# Editing a minibinder against a DUF7344 protein

The target is a DUF7344 domain-containing protein from Natronorubrum.

Target sequence: MTECQIRAEDGSTRCPCATDDILRLLADTRRREIITTLESCDDDRMSLPRLRSQSTTGHADPDSWHRAIHHIHLPMLDDHGLIDYDSEAEHIRYYHCEQVTTALEALEAH

Starting binder sequence: NPADKYAPLTADELIGLLQLMNALYIVIAKKPGVSKATKRQIRRLRKIIKKLIKKLKAGGKLNQKELEDFANAVAVFSQLMQ

The two are predicted to dock like this:
């Protein structure tokens, strides 16, 4: 049984649990870019302005992409427990999940 | 019908998920202890996945049989990841 553990700031475990949930989180290639950027962050924390500045997905329409990050993608990641998103502070706390990391590594190798 | 939960996905979302499953199936097939029968199952499913990706990239839509093939690939993948 594959273990997926996401930890909240209070030390409890928040796990999306189902393989189907992990697949749905990673189905959108643009959302995968967000997750990959968060995975590379040294202290697992990132500001929304920094996340936006590092994104290559919004090339043709940056304003539309920046709105999608805020209104669609970060809320979805937050709902599944992969991040804590404080929209007023524009702050993201990322939680590592072995299944997500494994999936992203597989995509990069193939 | 298990295919119903994938019917609302856009073509881009379906392509992304199929590409992800293809990559993960390669990793699973290379793990120590994976049976020859499972490797054959993975090869067959990857052929189906690649056919579905090709159709979607050409602008096609998946018919009911193809949606069922997709759902079966997800179900087998989920079983193998347990």
């Amino acid at each position: 049984m594959t273990e997926c553990q996401i930890r909240a700031e209070d030390g409890s475990t928040r796990c999306p649990c189902a393989t189907d949930d992990i697949l749905r989180l990673l189905a959108d290639t643009r959302r995968r870019e967000i997750i990959t950027t968060l995975e590379s962050c040294d202290d697992d924390r990132m500001s929304l302005p920094r996340l936006r500045s590092q994104s290559t997905t919004g090339h043709a329409d940056p304003d539309s992409w920046h709105r999608a990050i805020h209104h669609i993608h970060l809320p979805m990641l937050d709902d599944h427990g992969l991040i804590d998103y404080d929209s007023e502070a524009e702050h993201i706390r990322y939680y590592h999940c072995e299944q997500v990391t494994t999936a992203l590594e597989a995509l990069e190798a193939h | 019908n298990p295919a119903d939960k994938y019917a609302p996905l856009t073509a881009d979302e379906l392509i992304g998920l199929l590409q992800l499953m293809n990559a993960l199936y390669i990793v699973i097939a290379k793990k120590p202890g994976v049976s020859k029968a499972t490797k054959r199952q993975i090869r067959r499913l990857r052929k189906i996945i690649k056919k579905l990706i090709k159709k979607l990239k050409a602008g096609g839509k998946l018919n009911q049989k193809e949606l069922e093939d997709f759902a079966n690939a997800v179900a087998v993948f989920s079983q193998l990841m347990q």

All structures and binding changes here are computed, not measured: they come from a model that scores predicted interfaces.

## 1. K30S

Q: What does K30S, in binder helix 2, do?

A: The candidate is level with the starting design by the score. The lysine only grazes target H110 and serine makes no steady contact, so there is apparently little to lose. Edits carry forward into the parent sequence only when a candidate comes out ahead.

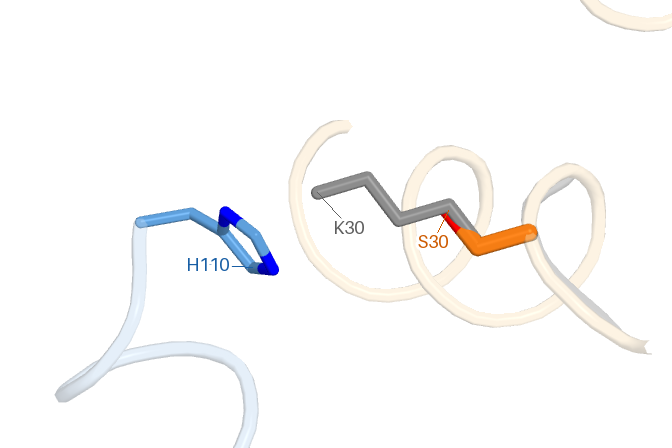
K30S near target H110, with the old side chain in gray, the new one in orange and target residues in blue. Dashes in these pictures mark polar contacts in a single prediction; the text follows the consensus of the predictions, so the two can differ.

## 2. Q19W

Q: How does Q19W, a large aromatic in helix 2, fare?

A: The prediction is about even. Glutamine brushes target R32 and L107, while tryptophan rests against L107. However, binder L20, A23 and L24 lose contact with target A103, L107 and A106 respectively, which may cancel the gain.

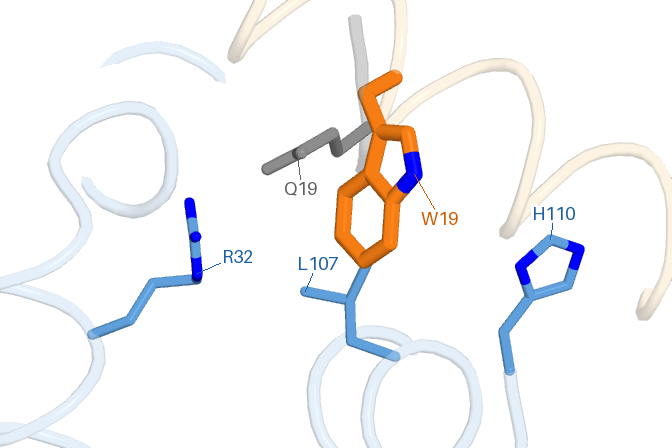
Q19W with target R32, L107 and H110.

## 3. G16A

Q: What follows when G16A adds a methyl group to helix 2?

A: The score is essentially unchanged. Glycine's backbone hydrogen bond to target R32 gives way to a faint contact with target A27, and binder L20, A23 and L24 lose the same contacts as with Q19W. Alanine's greater preference for helices may compensate.

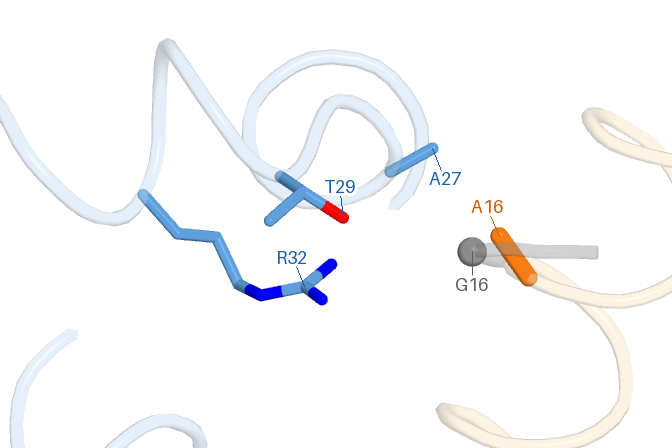
G16A with target A27, T29 and R32.

## 4. E13R

Q: How does E13R, a charge reversal in helix 2, compare?

A: It comes out behind in the prediction. Glutamate sits near the similarly charged target D28, so arginine might seem a natural partner, yet the model cannot place this candidate reliably. The contacts do not explain why.

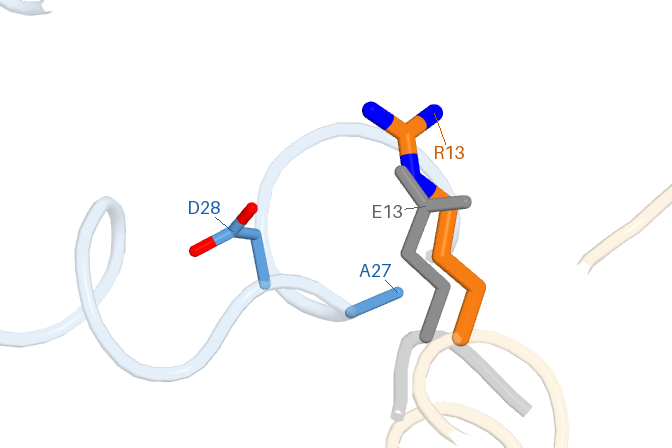
E13R with target A27 and D28.

## 5. K5Q+Y6R

Q: What does K5Q+Y6R do in helix 1?

A: The pair is inferior by the score. In the parent sequence, K5 forms a salt bridge with target D20, though close to the positive target R24, and Y6 grazes D20. The candidate's placement is uncertain. Removing the salt bridge could matter, but the edits are not separated here.

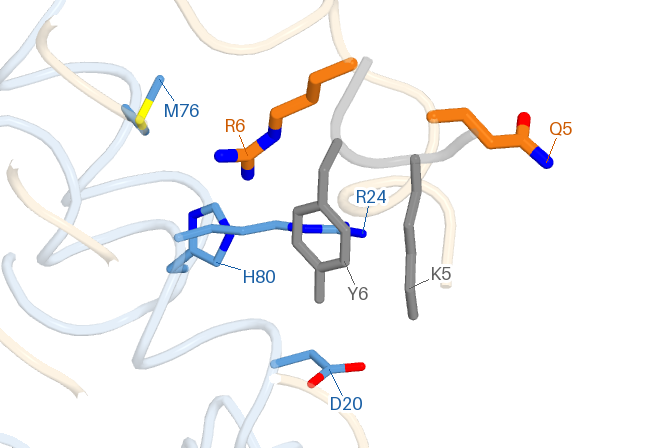
K5Q+Y6R laid onto the parent sequence's pose, with target D20, R24, M76 and H80.

## 6. E13M

Q: What if E13M makes this helix 2 position neutral?

A: The candidate falls behind in the prediction, with no dependable binding geometry. Both methionine and arginine remove the like-charge pairing with target D28 without benefit, suggesting that glutamate contributes something the contacts miss.

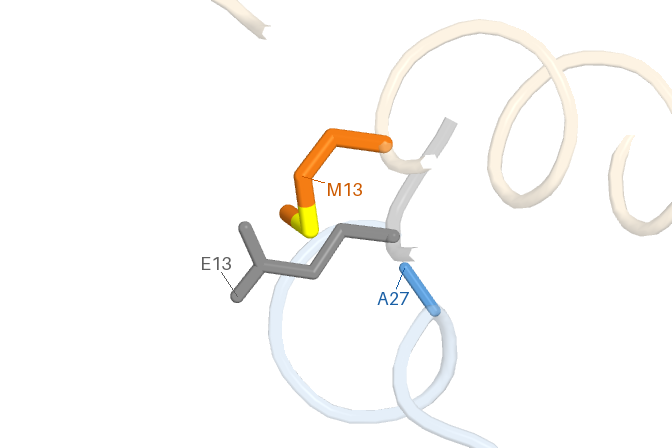
E13M with target A27.

## 7. Y6M

Q: How does Y6M, in helix 1, compare?

A: By the score, it is inferior. Tyrosine makes only light contact with target D20, yet with methionine the model finds no convincing placement. The ring or its hydroxyl may matter more than that contact suggests.

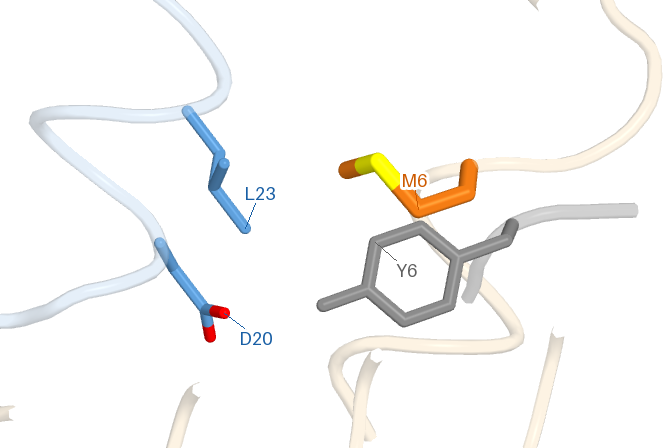
Y6M with target D20 and L23.

## 8. L20I

Q: What happens when L20I moves a side-chain branch in helix 2?

A: The candidate comes out ahead in the prediction and becomes the parent sequence. Leucine lies against target L23, L26, A103 and L107; isoleucine keeps the leucines and gives up A103. Binder M21 now reaches target L23, while binder V27 eases off target A106. Branching nearer the backbone may seat the helix better on this hydrophobic patch.

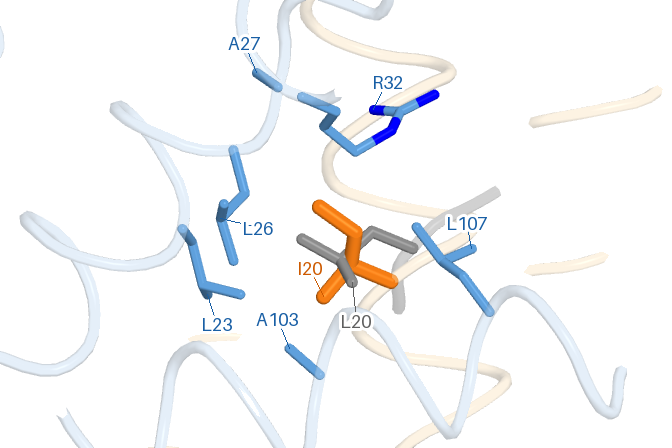
L20I with target L23, L26, A103 and L107.

## 9. K5Y

Q: What does K5Y do in helix 1?

A: It roughly ties with the parent sequence by the score. Lysine has a salt bridge to target D20 and a backbone hydrogen bond with target R24, whereas tyrosine lies against R24. New packing and relief of charge repulsion may offset the lost polar contacts.

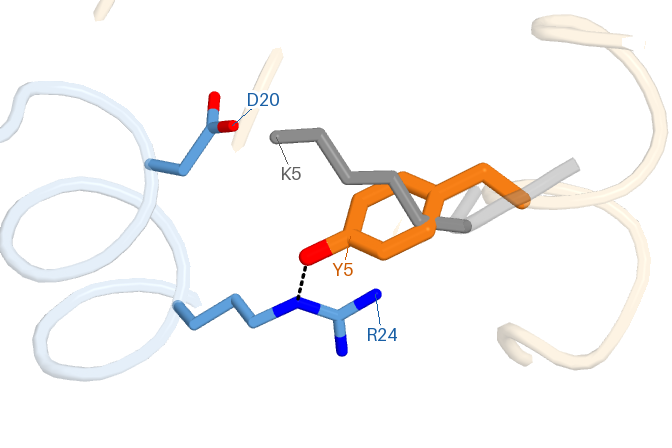
K5Y with target D20 and R24.

## 10. A23L

Q: How does A23L, a larger side chain in helix 2, fare?

A: It is inferior by the score. Alanine sits against target A106 and H110; leucine keeps H110 but trades A106 for target L107. A close approach to A106 may require a small residue.

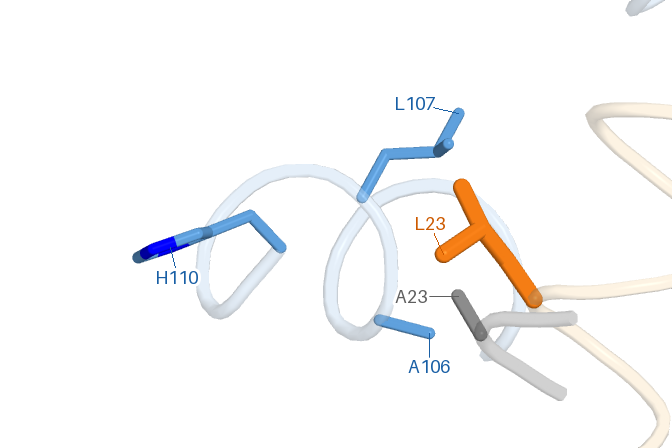
A23L with target A106, L107 and H110.

## 11. I20S

Q: What follows from I20S in helix 2?

A: The prediction puts it behind, and its position on the target is uncertain. Small, polar serine probably cannot replace isoleucine's hydrophobic packing against target L23, L26 and L107.

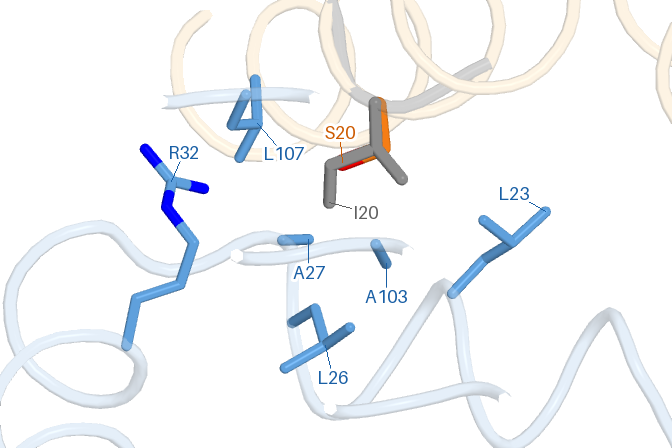
I20S laid onto the parent sequence's pose, with target L23, L26 and L107.

## 12. G16S

Q: How does G16S, in helix 2, compare?

A: This candidate is inferior by the score. In the current parent sequence, glycine only skims target A27 and R32, while serine presses against A27. Since alanine is tolerated in the starting design, the cost may lie in fitting a hydroxyl against a nonpolar surface.

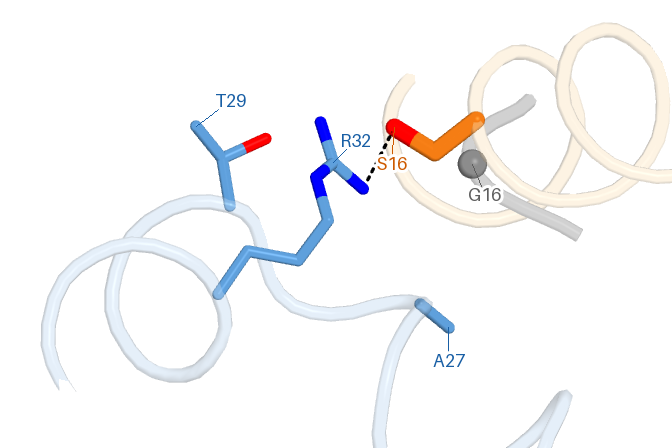
G16S with target A27, T29 and R32.

## 13. E13T+V27L

Q: What does E13T+V27L do in helix 2?

A: It comes out far behind in the prediction. In the parent sequence, E13 rests on target A27 and V27 grazes target A106; the candidate has no reliable placement. Earlier losses at position 13 make E13T a suspect, but neither edit is tested alone.

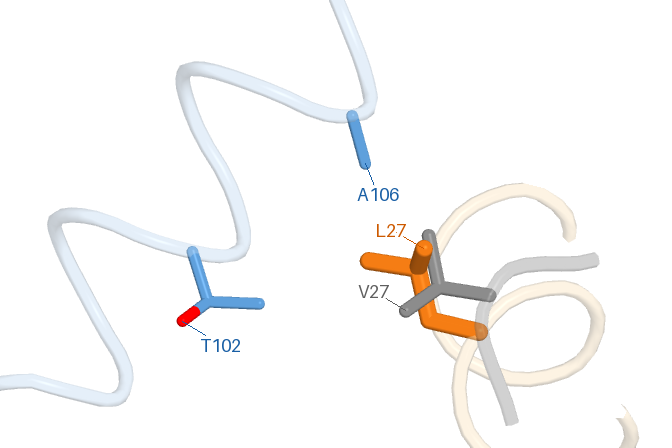
The V27L edit with target T102 and A106.

## 14. A23M

Q: How does A23M, a flexible side chain in helix 2, fare?

A: The score rates it inferior. Methionine meets target L107 in place of A106 and H110. Binder L17, I20 and V27 gain contacts with target R24, R32 and A106 respectively, while binder L24 loses target T102. As with leucine, the bulk seems to disturb the fit, despite the added contacts.

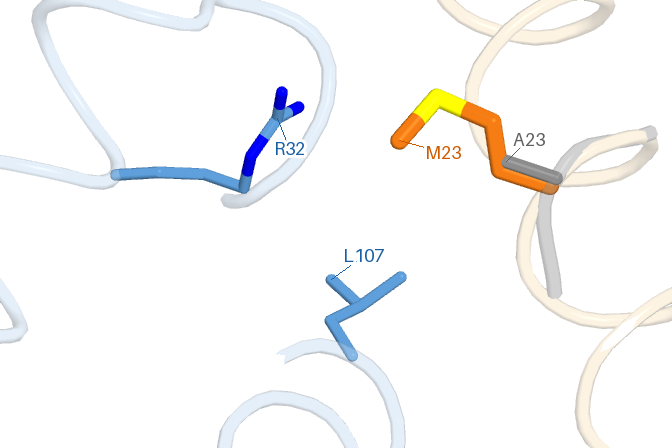
A23M with target R32 and L107, the old binder laid onto the new pose.

## 15. F77Y

Q: What happens when F77Y adds a hydroxyl in helix 4?

A: The candidate is far superior by the score, and F77Y joins L20I in the parent sequence. Phenylalanine contacts target T19 and L23, while tyrosine keeps only T19. Binder V74 now covers target L23, binder S78 hydrogen-bonds to T19, and binder K5 settles against target D20. The benefit may come from this rearrangement, since the hydroxyl shows no bond of its own to the target.

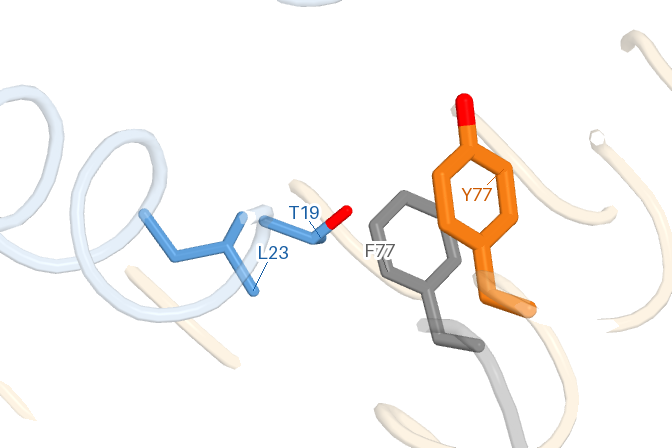
F77Y with target T19 and L23.

## 16. L17M+Y77L

Q: How does L17M+Y77L, spanning helices 2 and 4, compare?

A: It comes out ahead in the prediction, and both edits enter the parent sequence. Methionine keeps leucine's contact with target L23 and exchanges target A27 for R24, while binder L77 stays on target T19. Binder Y6 replaces K5 in packing against target D20, and binder E13 leaves target A27 and D28. Neither edit can be credited alone, but position 77 evidently works without a ring here.

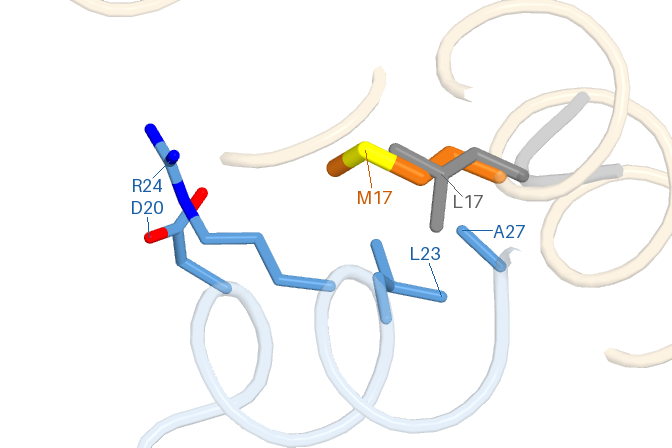
The L17M edit with target D20, L23, R24 and A27.

## 17. A23E

Q: What does A23E, a new charge in helix 2, do?

A: It is far inferior by the score. Glutamate leaves alanine's place on target A106 for target L107 and H110, hydrogen-bonding to the histidine. Binder L77 also gains target L23, and binder S78 bonds to target T19. Every larger residue tried here loses A106, and partly burying a charge probably adds to the cost.

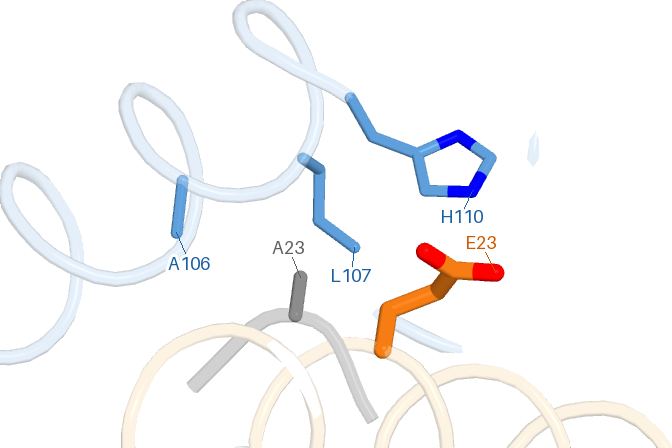
A23E with target A106, L107 and H110.

## 18. I20V

Q: What follows when I20V shortens this helix 2 side chain?

A: The prediction is about level, so isoleucine stays. Valine retains target L23, L26 and L107, suggesting that a nonpolar side chain branched near the backbone matters more than its exact length.

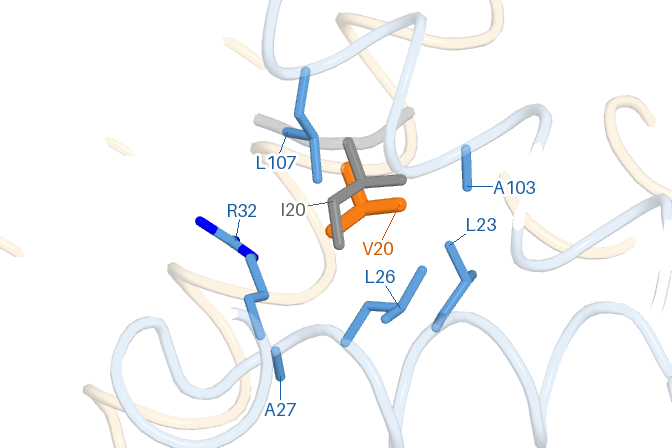
I20V with target L23, L26 and L107.

## 19. L24A

Q: How does L24A, in helix 2, fare?

A: It comes out behind in the prediction. Leucine spans target T102, A103 and A106, whereas alanine scarcely reaches A106. These small target residues probably need a longer partner to fill the space above them.

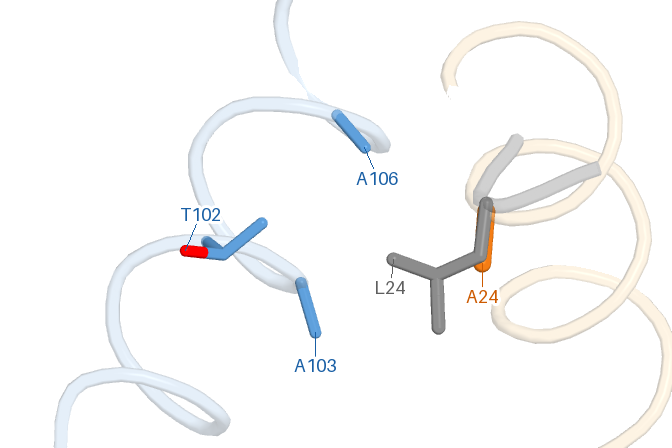
L24A with target T102, A103 and A106.

## The resulting design

Candidate 16 is the best overall. It carries L17M+L20I+F77L relative to the start, is far superior to it by the score, and has a confidently predicted interface.

Final binder sequence: NPADKYAPLTADELIGMLQIMNALYIVIAKKPGVSKATKRQIRRLRKIIKKLIKKLKAGGKLNQKELEDFANAVAVLSQLMQ

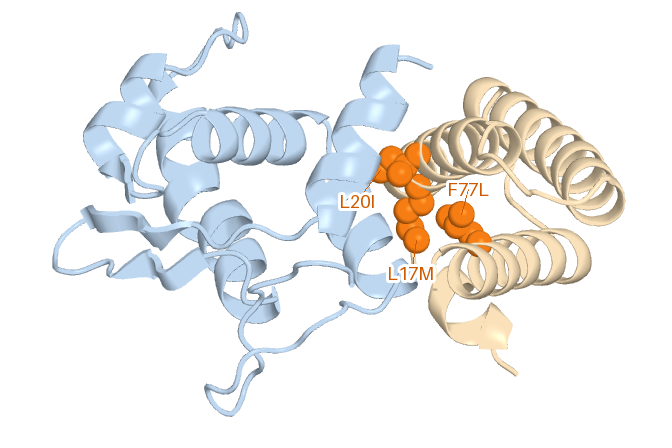
The whole final complex, with the target in pale blue, the binder in pale orange and the side chains of L17M+L20I+F77L as orange spheres.

## What this target wants from a binder

The predictions favor a hydrophobic face on binder helix 2. Position 20 does best as isoleucine or valine against target L23, L26 and L107, with binder M17 and M21 also covering target L23. Around target A106, the favored pairing is a small alanine at binder position 23 and a longer leucine at 24. Binder V27 adds to that patch, and binder I26 meets target H110.

On helix 4, the predictions favor tyrosine over phenylalanine at position 77, or leucine when paired with M17. This residue and binder S78 sit on target T19, while binder V74 covers target D20 and L23. On helix 1, Y6 hydrogen-bonds to target D20, and position 5 accepts lysine or tyrosine beside target R24.

The predictions disfavor bulk or negative charge at binder position 23, serine at 16 or 20, and alanine at 24. They also favor keeping binder Y6 and E13, since every candidate that replaces either comes out behind.